Our target is a DUF433 domain-containing protein from Haliscomenobacter sp., possibly just one domain of it.

Target sequence: MLFIALSNNFMDLNKTAMTALQKVEALLSEFTPGERAMLIQKVADGDAQAFLGIEKTLGVCGGSACIIPTRIPVWSLVASKKLGFNDAELLENYPTLRQQDLDNAWNYYLIYQKEIESKMLQNNEA

The site is largely helical. It offers hydrophobic side chains at W75, L83, F85, L90 and Y94, beside a polar stretch of E89, E92 and N93.

The binder is a nanobody, numbered sequentially rather than by an antibody scheme.

Starting sequence: QVQLQESGGGLVQAGGSLRLSCAASGNNFRLINAGWYRQAPGKEREFVAAIELPFIINYADSVKGRFTISRDNAKNTVYLQMNSLKPEDTAVYYCASSYNRYWGQGTQVTVSS

Folding the sequences together gives this model.
Amino acid sequence: MLFIALSNNFMDLNKTAMTALQKVEALLSEFTPGERAMLIQKVADGDAQAFLGIEKTLGVCGGSACIIPTRIPVWSLVASKKLGFNDAELLENYPTLRQQDLDNAWNYYLIYQKEIESKMLQNNEA
Amino acid sequence: QVQLQESGGGLVQAGGSLRLSCAASGNNFRLINAGWYRQAPGKEREFVAAIELPFIINYADSVKGRFTISRDNAKNTVYLQMNSLKPEDTAVYYCASSYNRYWGQGTQVTVSS
Repeated sequence: MLFIALSNNFMDLNKTAMTALQKVEALLSEFTPGERAMLIQKVADGDAQAFLGIEKTLGVCGGSACIIPTRIPVWSLVASKKLGFNDAELLENYPTLRQQDLDNAWNYYLIYQKEIESKMLQNNEA
Repeated sequence: QVQLQESGGGLVQAGGSLRLSCAASGNNFRLINAGWYRQAPGKEREFVAAIELPFIINYADSVKGRFTISRDNAKNTVYLQMNSLKPEDTAVYYCASSYNRYWGQGTQVTVSS
């Protein structure tokens, strides 16, 4: 696991010109939660499977994206949401989840929609 | 305040069948996940079967092929169809939901030889 925040290198203390970091920080409030989480993932050296609060681990959830440290796959939460369950109902059914976990799942889905929908199709046992 | 109510238990001869029901109610609670556990006298409660939307179903090895878990979302109810019952299946059967957060009071199943 390599969640690397921005480099620990010393910032150059030259001038008042805005650094790239300062520009990003100024825009963070305008990012959607999904965009913000994607930025964090890219900073952590681009492991596309790494995402805030979400992990893809072989042998867990069939390798599907799951809420850490639970075994609850994002695709199943999205499937319930598509069936009309709201966040409060999901939290009542999943006592190990917090609202932040649902927010992380929805943000993941916004970014990786095709992956999650493909997983729903693969796991459809109709 | 979520409530789970089991029904359908009773006395049955070996080889027979019973269908258990677990109806959930309270606070607009709609089941996503639920399961059945059982406890025989002097033994620990053991897992029997679980169902979770949309398609996840799991069974204990001891009941696979004989028991079937199912659900009726309109009735907010989960069922356990128990076929080919054996005396070893004698126990109090409990319904649980929300990963064992909520429990019913149990229904007795007795399988005679």

Nothing here is measured: every structure and outcome is computed. Each mutant is built on the incumbent, the best design so far, and compared with it. Mutations are always in the binder, and the partners they touch belong to the target.

## Mutant 1: I32L, S98G

In CDR1, I32 packs against the target's F85, L90, N93 and Y94. In CDR3, S98 hydrogen-bonds to the backbone of target E92. Our model estimates that the pair diminishes binding. The pose shifts, L32 trades L90 for S80, and G98 only grazes the target. Looser packing may be responsible, and we keep the starting design.

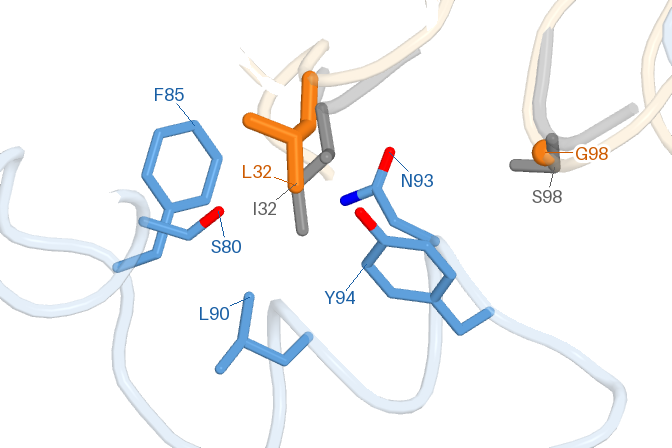
I32L and S98G near target F85, L90 and N93, with the old binder laid onto the new pose, old side chains gray, new ones orange and target residues blue. The close-ups each come from a single predicted structure, whose polar contacts are dashed; some don't hold up in repeat predictions, and the text doesn't count them.

## Mutant 2: E52Y, P54W

In CDR2, E52 hydrogen-bonds to target Y94, and P54 rests on W75 and A79. So here's the deal with this mutant: it is predicted to bind far worse. No reliable pose emerges, perhaps because two large rings crowd the target helix.

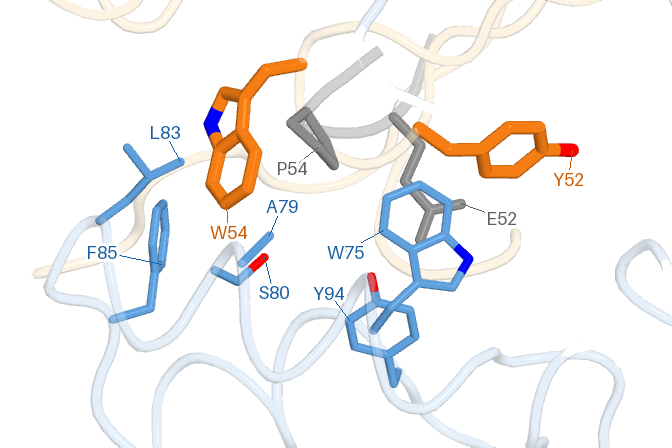
E52Y and P54W laid onto the earlier pose, near target W75, A79 and Y94.

## Mutant 3: F29G, S98P

F29, in CDR1, lies against target E92 and N93, the same residues S98 touches. Bearing these substitutions, the binder is expected to bind less strongly. G29 has no lasting contact, P98 keeps only packing on N93, and the pose moves. Removing the ring plausibly costs useful surface, though proline may also strain CDR3.

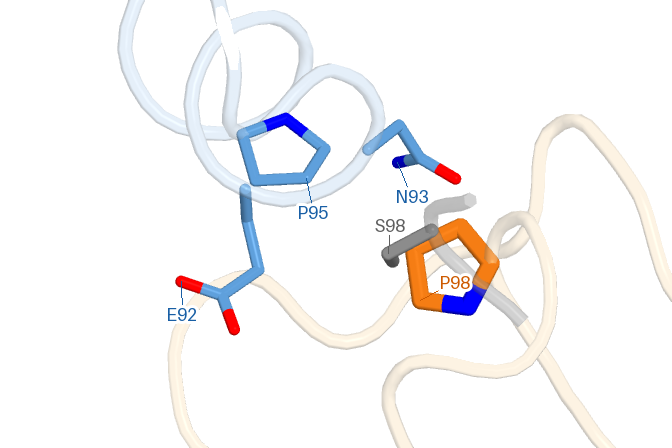
S98P beside target E92, N93 and P95.

## Mutant 4: R30T, N33A, R101L

R30 in CDR1 forms a salt bridge with target E89, and R101 in CDR3 forms one with E92. N33 hydrogen-bonds to the backbone of target N93. The predicted verdict is reduced binding. The model cannot place this mutant reliably, but stripping both positive partners from an acidic patch is a likely cause.

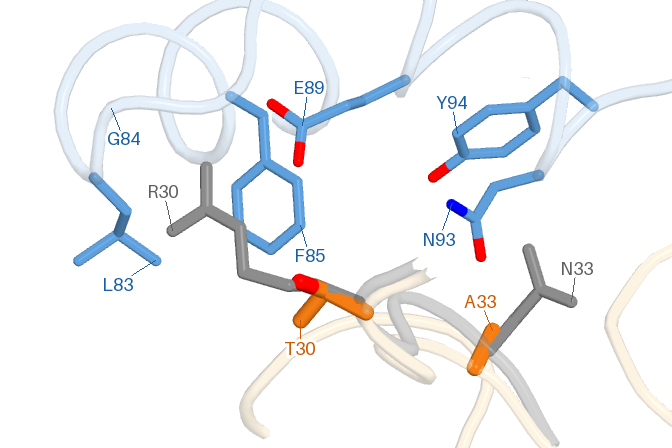
R30T and N33A laid onto the earlier pose, near target G84, E89 and N93.

## Mutant 5: S98G, R101K

Both S98 and R101 hydrogen-bond to the backbone of target E92. Our model estimates that these mutations weaken binding, and it gives no dependable pose. Lysine keeps the charge but lacks arginine's spread of hydrogen-bond donors. That may matter, although the glycine could equally be responsible.

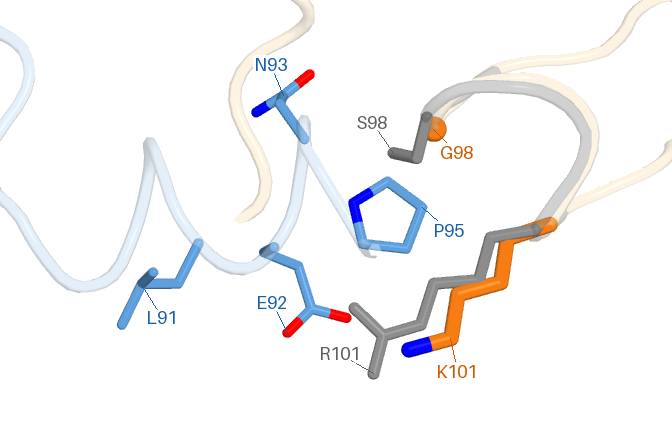
S98G and R101K near target E92, N93 and P95.

## Mutant 6: F29Y, Y99R

F29 touches target E92 and N93, while Y99 in CDR3 packs on I72, Y94 and P95. Here's the deal: this mutant is predicted to bind better, and it becomes the incumbent. Y29 stays on E92, R99 keeps Y94 and P95, and the binder's I56 now reaches W75. Extra positive charge may suit the acidic neighborhood, but no new salt bridge appears, and we cannot credit either mutation alone.

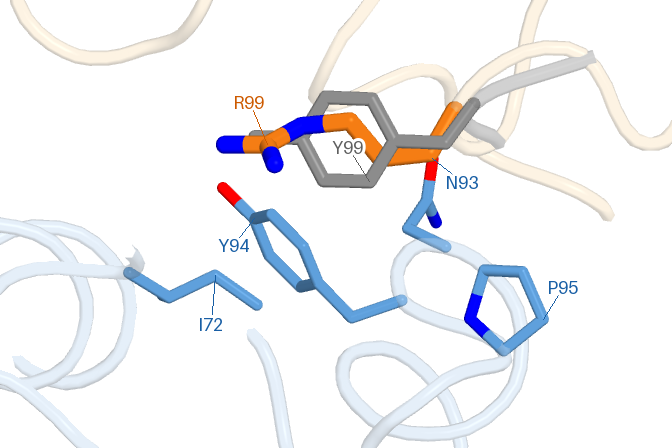
Y99R beside target I72, Y94 and P95.

## Mutant 7: I56K, S98T

I56, in CDR2, leans on target W75, and S98 still bonds to the E92 backbone. With these substitutions, the binder is modelled as binding far less strongly, with no trustworthy pose. Lysine may be a poor replacement for a hydrophobic contact, or threonine's branch may not fit.

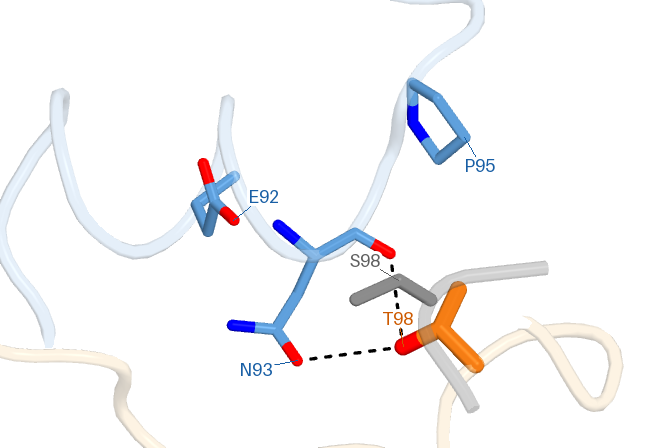
S98T near target E92, N93 and P95.

## Mutant 8: R30L, I32L, S98T

Besides bridging to target E89, R30 bonds to the G84 backbone and packs on F85. I32 also touches F85, and S98 contacts E92 and N93. The computed verdict is greatly reduced binding. In a shifted pose, L30 just brushes N93, L32 loses L90 and Y94, and T98 finds no stable partner. Leucine cannot reproduce arginine's polar bonds, which probably contributes.

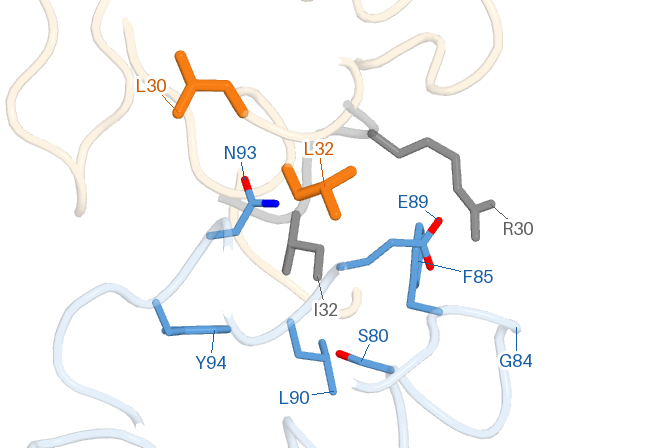
R30L and I32L near target G84, F85, E89 and N93.

## Mutant 9: Y29R, I32K

Y29 rests on target E92, and I32 sits among F85, L90 and Y94. Our model estimates that the pair sharply diminishes binding, leaving no credible pose. The target has acids nearby, but placing lysine's charge among hydrophobic side chains is probably costly.

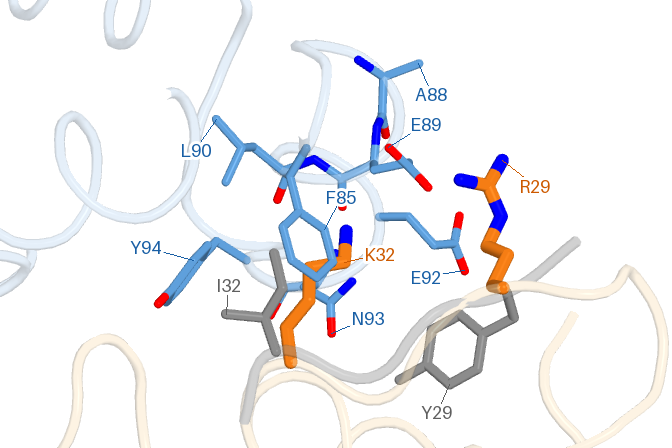
Y29R and I32K laid onto the earlier pose, near target F85, L90 and E92.

## Mutant 10: I32V, N33Y

I32 occupies that hydrophobic patch, and N33 bonds to the backbone of target N93. The story here is much weaker predicted binding, without a convincing pose. Valine may underfill the patch, while tyrosine may be too large to preserve asparagine's hydrogen bond.

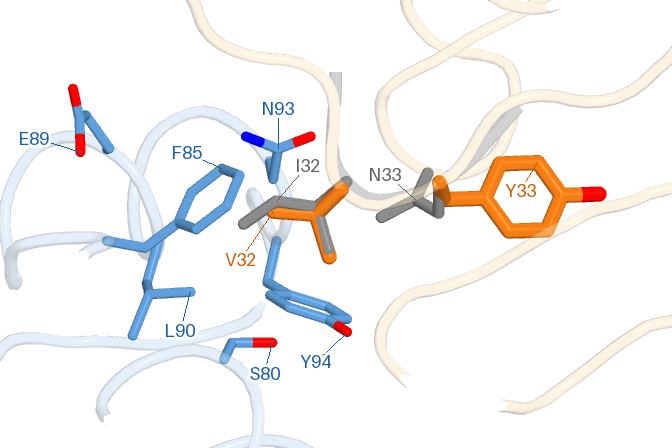
I32V and N33Y near target F85, L90, N93 and Y94.

## Mutant 11: Y29E, P54V

Y29 packs on target E92, and P54 on W75 and A79. Carrying these substitutions, the binder is expected to bind far less strongly. Its position is unresolved, but a glutamate facing E92 would invite repulsion, and branched valine may sit badly against the helix.

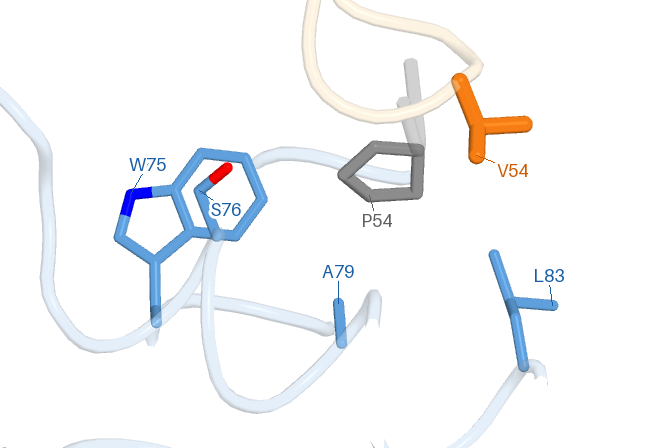
P54V laid onto the earlier pose, near target W75, A79 and L83.

## Mutant 12: I32Y, F55L

I32 contacts target F85, L90 and Y94, while F55 in CDR2 lies on N124. The predicted verdict is a steep loss of binding, with no settled pose. Tyrosine could overfill the space at position 32, and leucine lacks phenylalanine's broad, flat face.

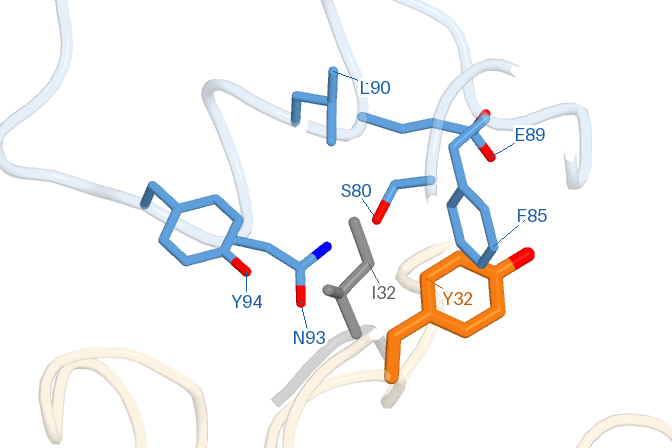
I32Y laid onto the earlier pose, near target F85, L90 and Y94.

## Mutant 13: N28E, I32S

N28, in CDR1, only skims target E89, whereas I32 packs extensively beside F85 and L90. Our model estimates that these mutations greatly diminish binding, and the pose is uncertain. Serine would leave hydrophobic surface uncovered, and glutamate would bring like charges together.

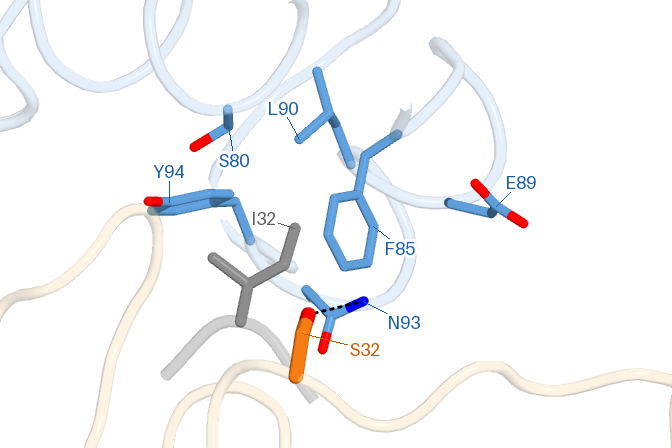
I32S near target F85, L90 and Y94.

## Mutant 14: R30Y, L31Y

R30 bonds to target G84 and E89, while its neighbor L31 hardly touches F85 and N93. Here's the deal with this pair: predicted binding is far worse. There is no reliable pose, but tyrosine cannot supply the salt bridge, and adjacent rings may distort CDR1.

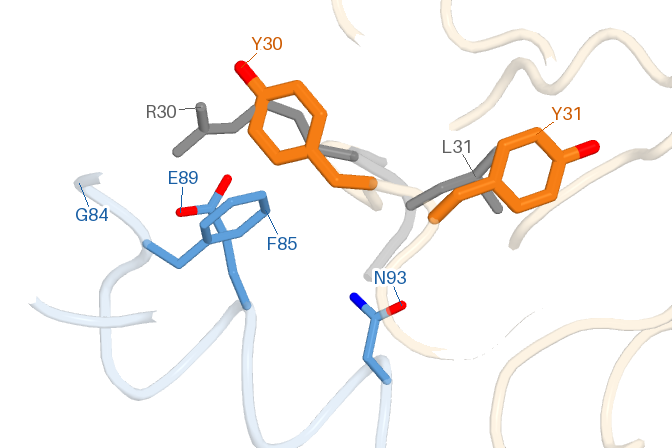
R30Y and L31Y laid onto the earlier pose, near target G84, F85 and E89.

## Mutant 15: L53M, F55S, S98K

L53, in CDR2, packs on target L83 and F85, and its backbone bonds to S76. F55 touches N124, and S98 touches E92 and N93. Bearing these substitutions, the binder is predicted to bind much less strongly, with no clear placement. Losing the ring at 55 or crowding position 98 could each explain it.

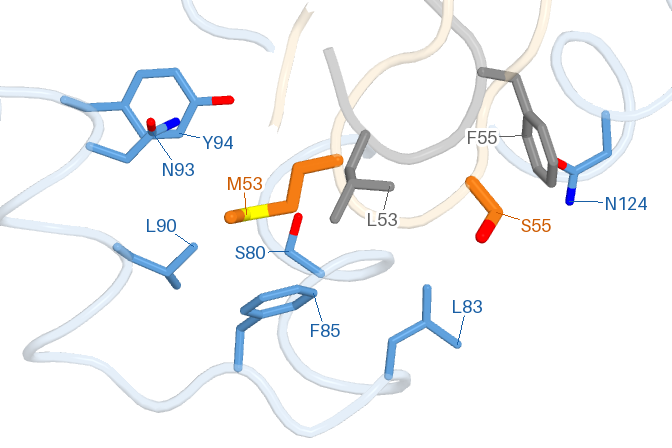
L53M and F55S near target L83, F85 and N124.

## Mutant 16: Y29L, N33W

Y29 lies on target E92, and N33 bonds to the N93 backbone. The modelled verdict is severely reduced binding, with no dependable pose. Tryptophan probably struggles to fit where a small amide approaches the target's main chain, and leucine gives up the ring at 29.

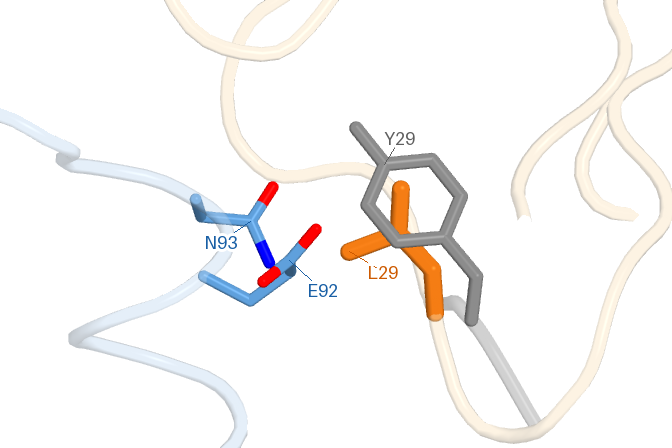
Y29L beside target E92 and N93.

## Mutant 17: L31I, L53G, S98A

L31 grazes target F85 and N93, L53 packs on L83 and F85, and S98 bonds to the E92 backbone. Our model estimates that the trio boosts binding, so all three mutations enter the incumbent.

I31 and G53 touch the target only lightly, and A98 packs on N93 without serine's hydrogen bond. Meanwhile, the binder's Y29 gains packing and a hydrogen bond with N93, and R30 adds packing on E89, though P54 loses W75. Smaller side chains may let CDR1 settle closer, but the individual contributions are unknown.

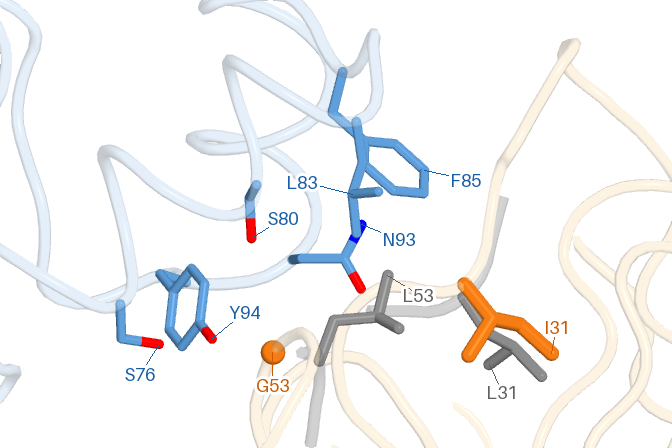
L31I and L53G near target S76, L83, F85 and N93.

## Mutant 18: F55I, R99H, R101W

F55 now packs on target W75, N123 and N124, R99 rests on Y94 and P95, and R101 bridges to E92. So here's the deal: this mutant is expected to bind far worse. I55 loses W75, H99 swaps P95 for I72, and W101 keeps only P95. Losing both the salt bridge and the backbone hydrogen bond to E92 is a likely contributor.

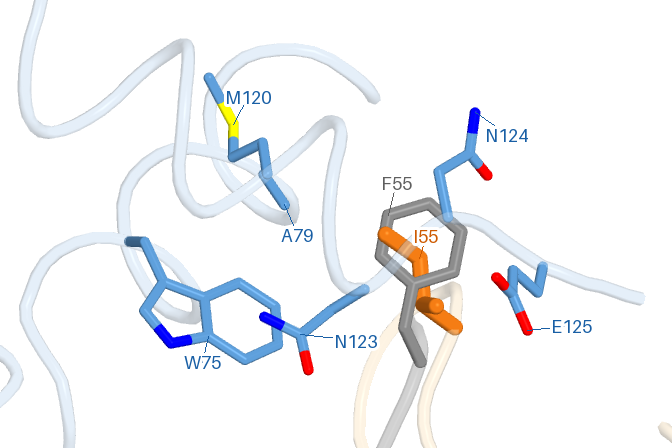
F55I near target W75, N123 and N124.

## Mutant 19: I32L, P54A

I32 packs on target F85, E89, L90, N93 and Y94, and P54 on A79 and L83. With these substitutions, predicted binding strength is about unchanged, so the incumbent stays. A54 keeps both of proline's partners. L32 retains F85 and N93 and adds S80, while the binder's N33 picks up Y94, perhaps offsetting the lost packing. Leucine therefore seems tolerable at 32, at least in this setting.

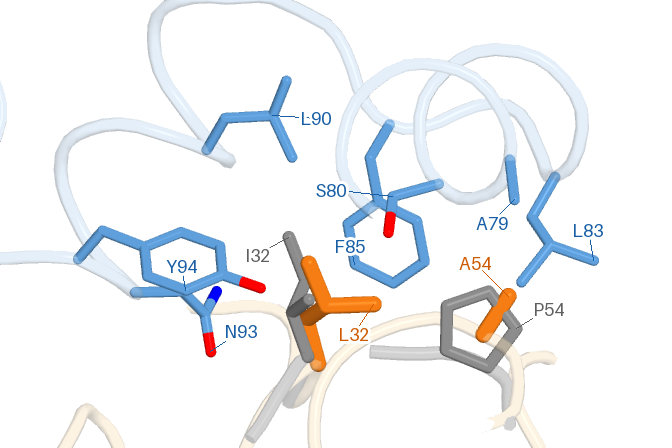
I32L and P54A near target A79, S80, L83 and F85.

## What this target wants

The best design is mutant 17, carrying F29Y, L31I, L53G, S98A and Y99R. It is predicted to bind far better than the start, with moderate confidence in the interface.

Final sequence: QVQLQESGGGLVQAGGSLRLSCAASGNNYRIINAGWYRQAPGKEREFVAAIEGPFIINYADSVKGRFTISRDNAKNTVYLQMNSLKPEDTAVYYCASARNRYWGQGTQVTVSS

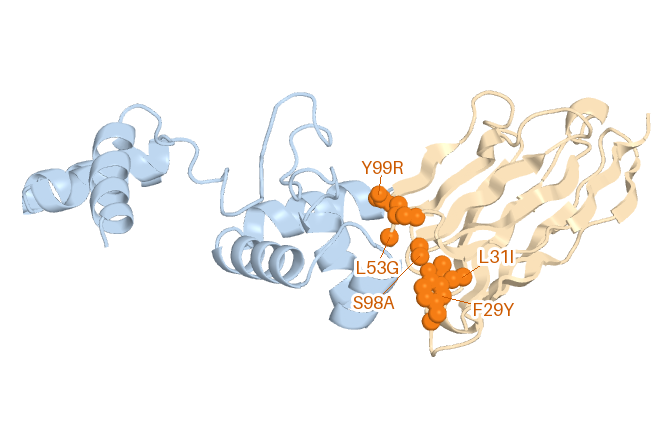
The final complex, with the target pale blue, the binder pale orange and the side chains that differ from the start as orange spheres.

Because mutations always came in groups, the lessons are inferences. The predictions favor a CDR1 that grips target N93 through backbone hydrogen bonds from binder positions 30, 32 and 33. They favor tyrosine at 29, asparagine at 33, and isoleucine, or possibly leucine, at 32 against the target's F85 patch.

They also favor arginines at binder positions 30 and 101, paired with target E89 and E92, and accommodate another at 99, over Y94 and P95. In CDR2, they favor phenylalanine at 55 and isoleucine at 56 against target W75. Small residues suit the remaining positions: glycine at 53, proline or alanine at 54, and alanine at 98.

The predictions argue against replacing R30 or R101, adding acids at 28 or 29, putting polar or aromatic residues at 32, and adding bulk at 33, 54 or 98.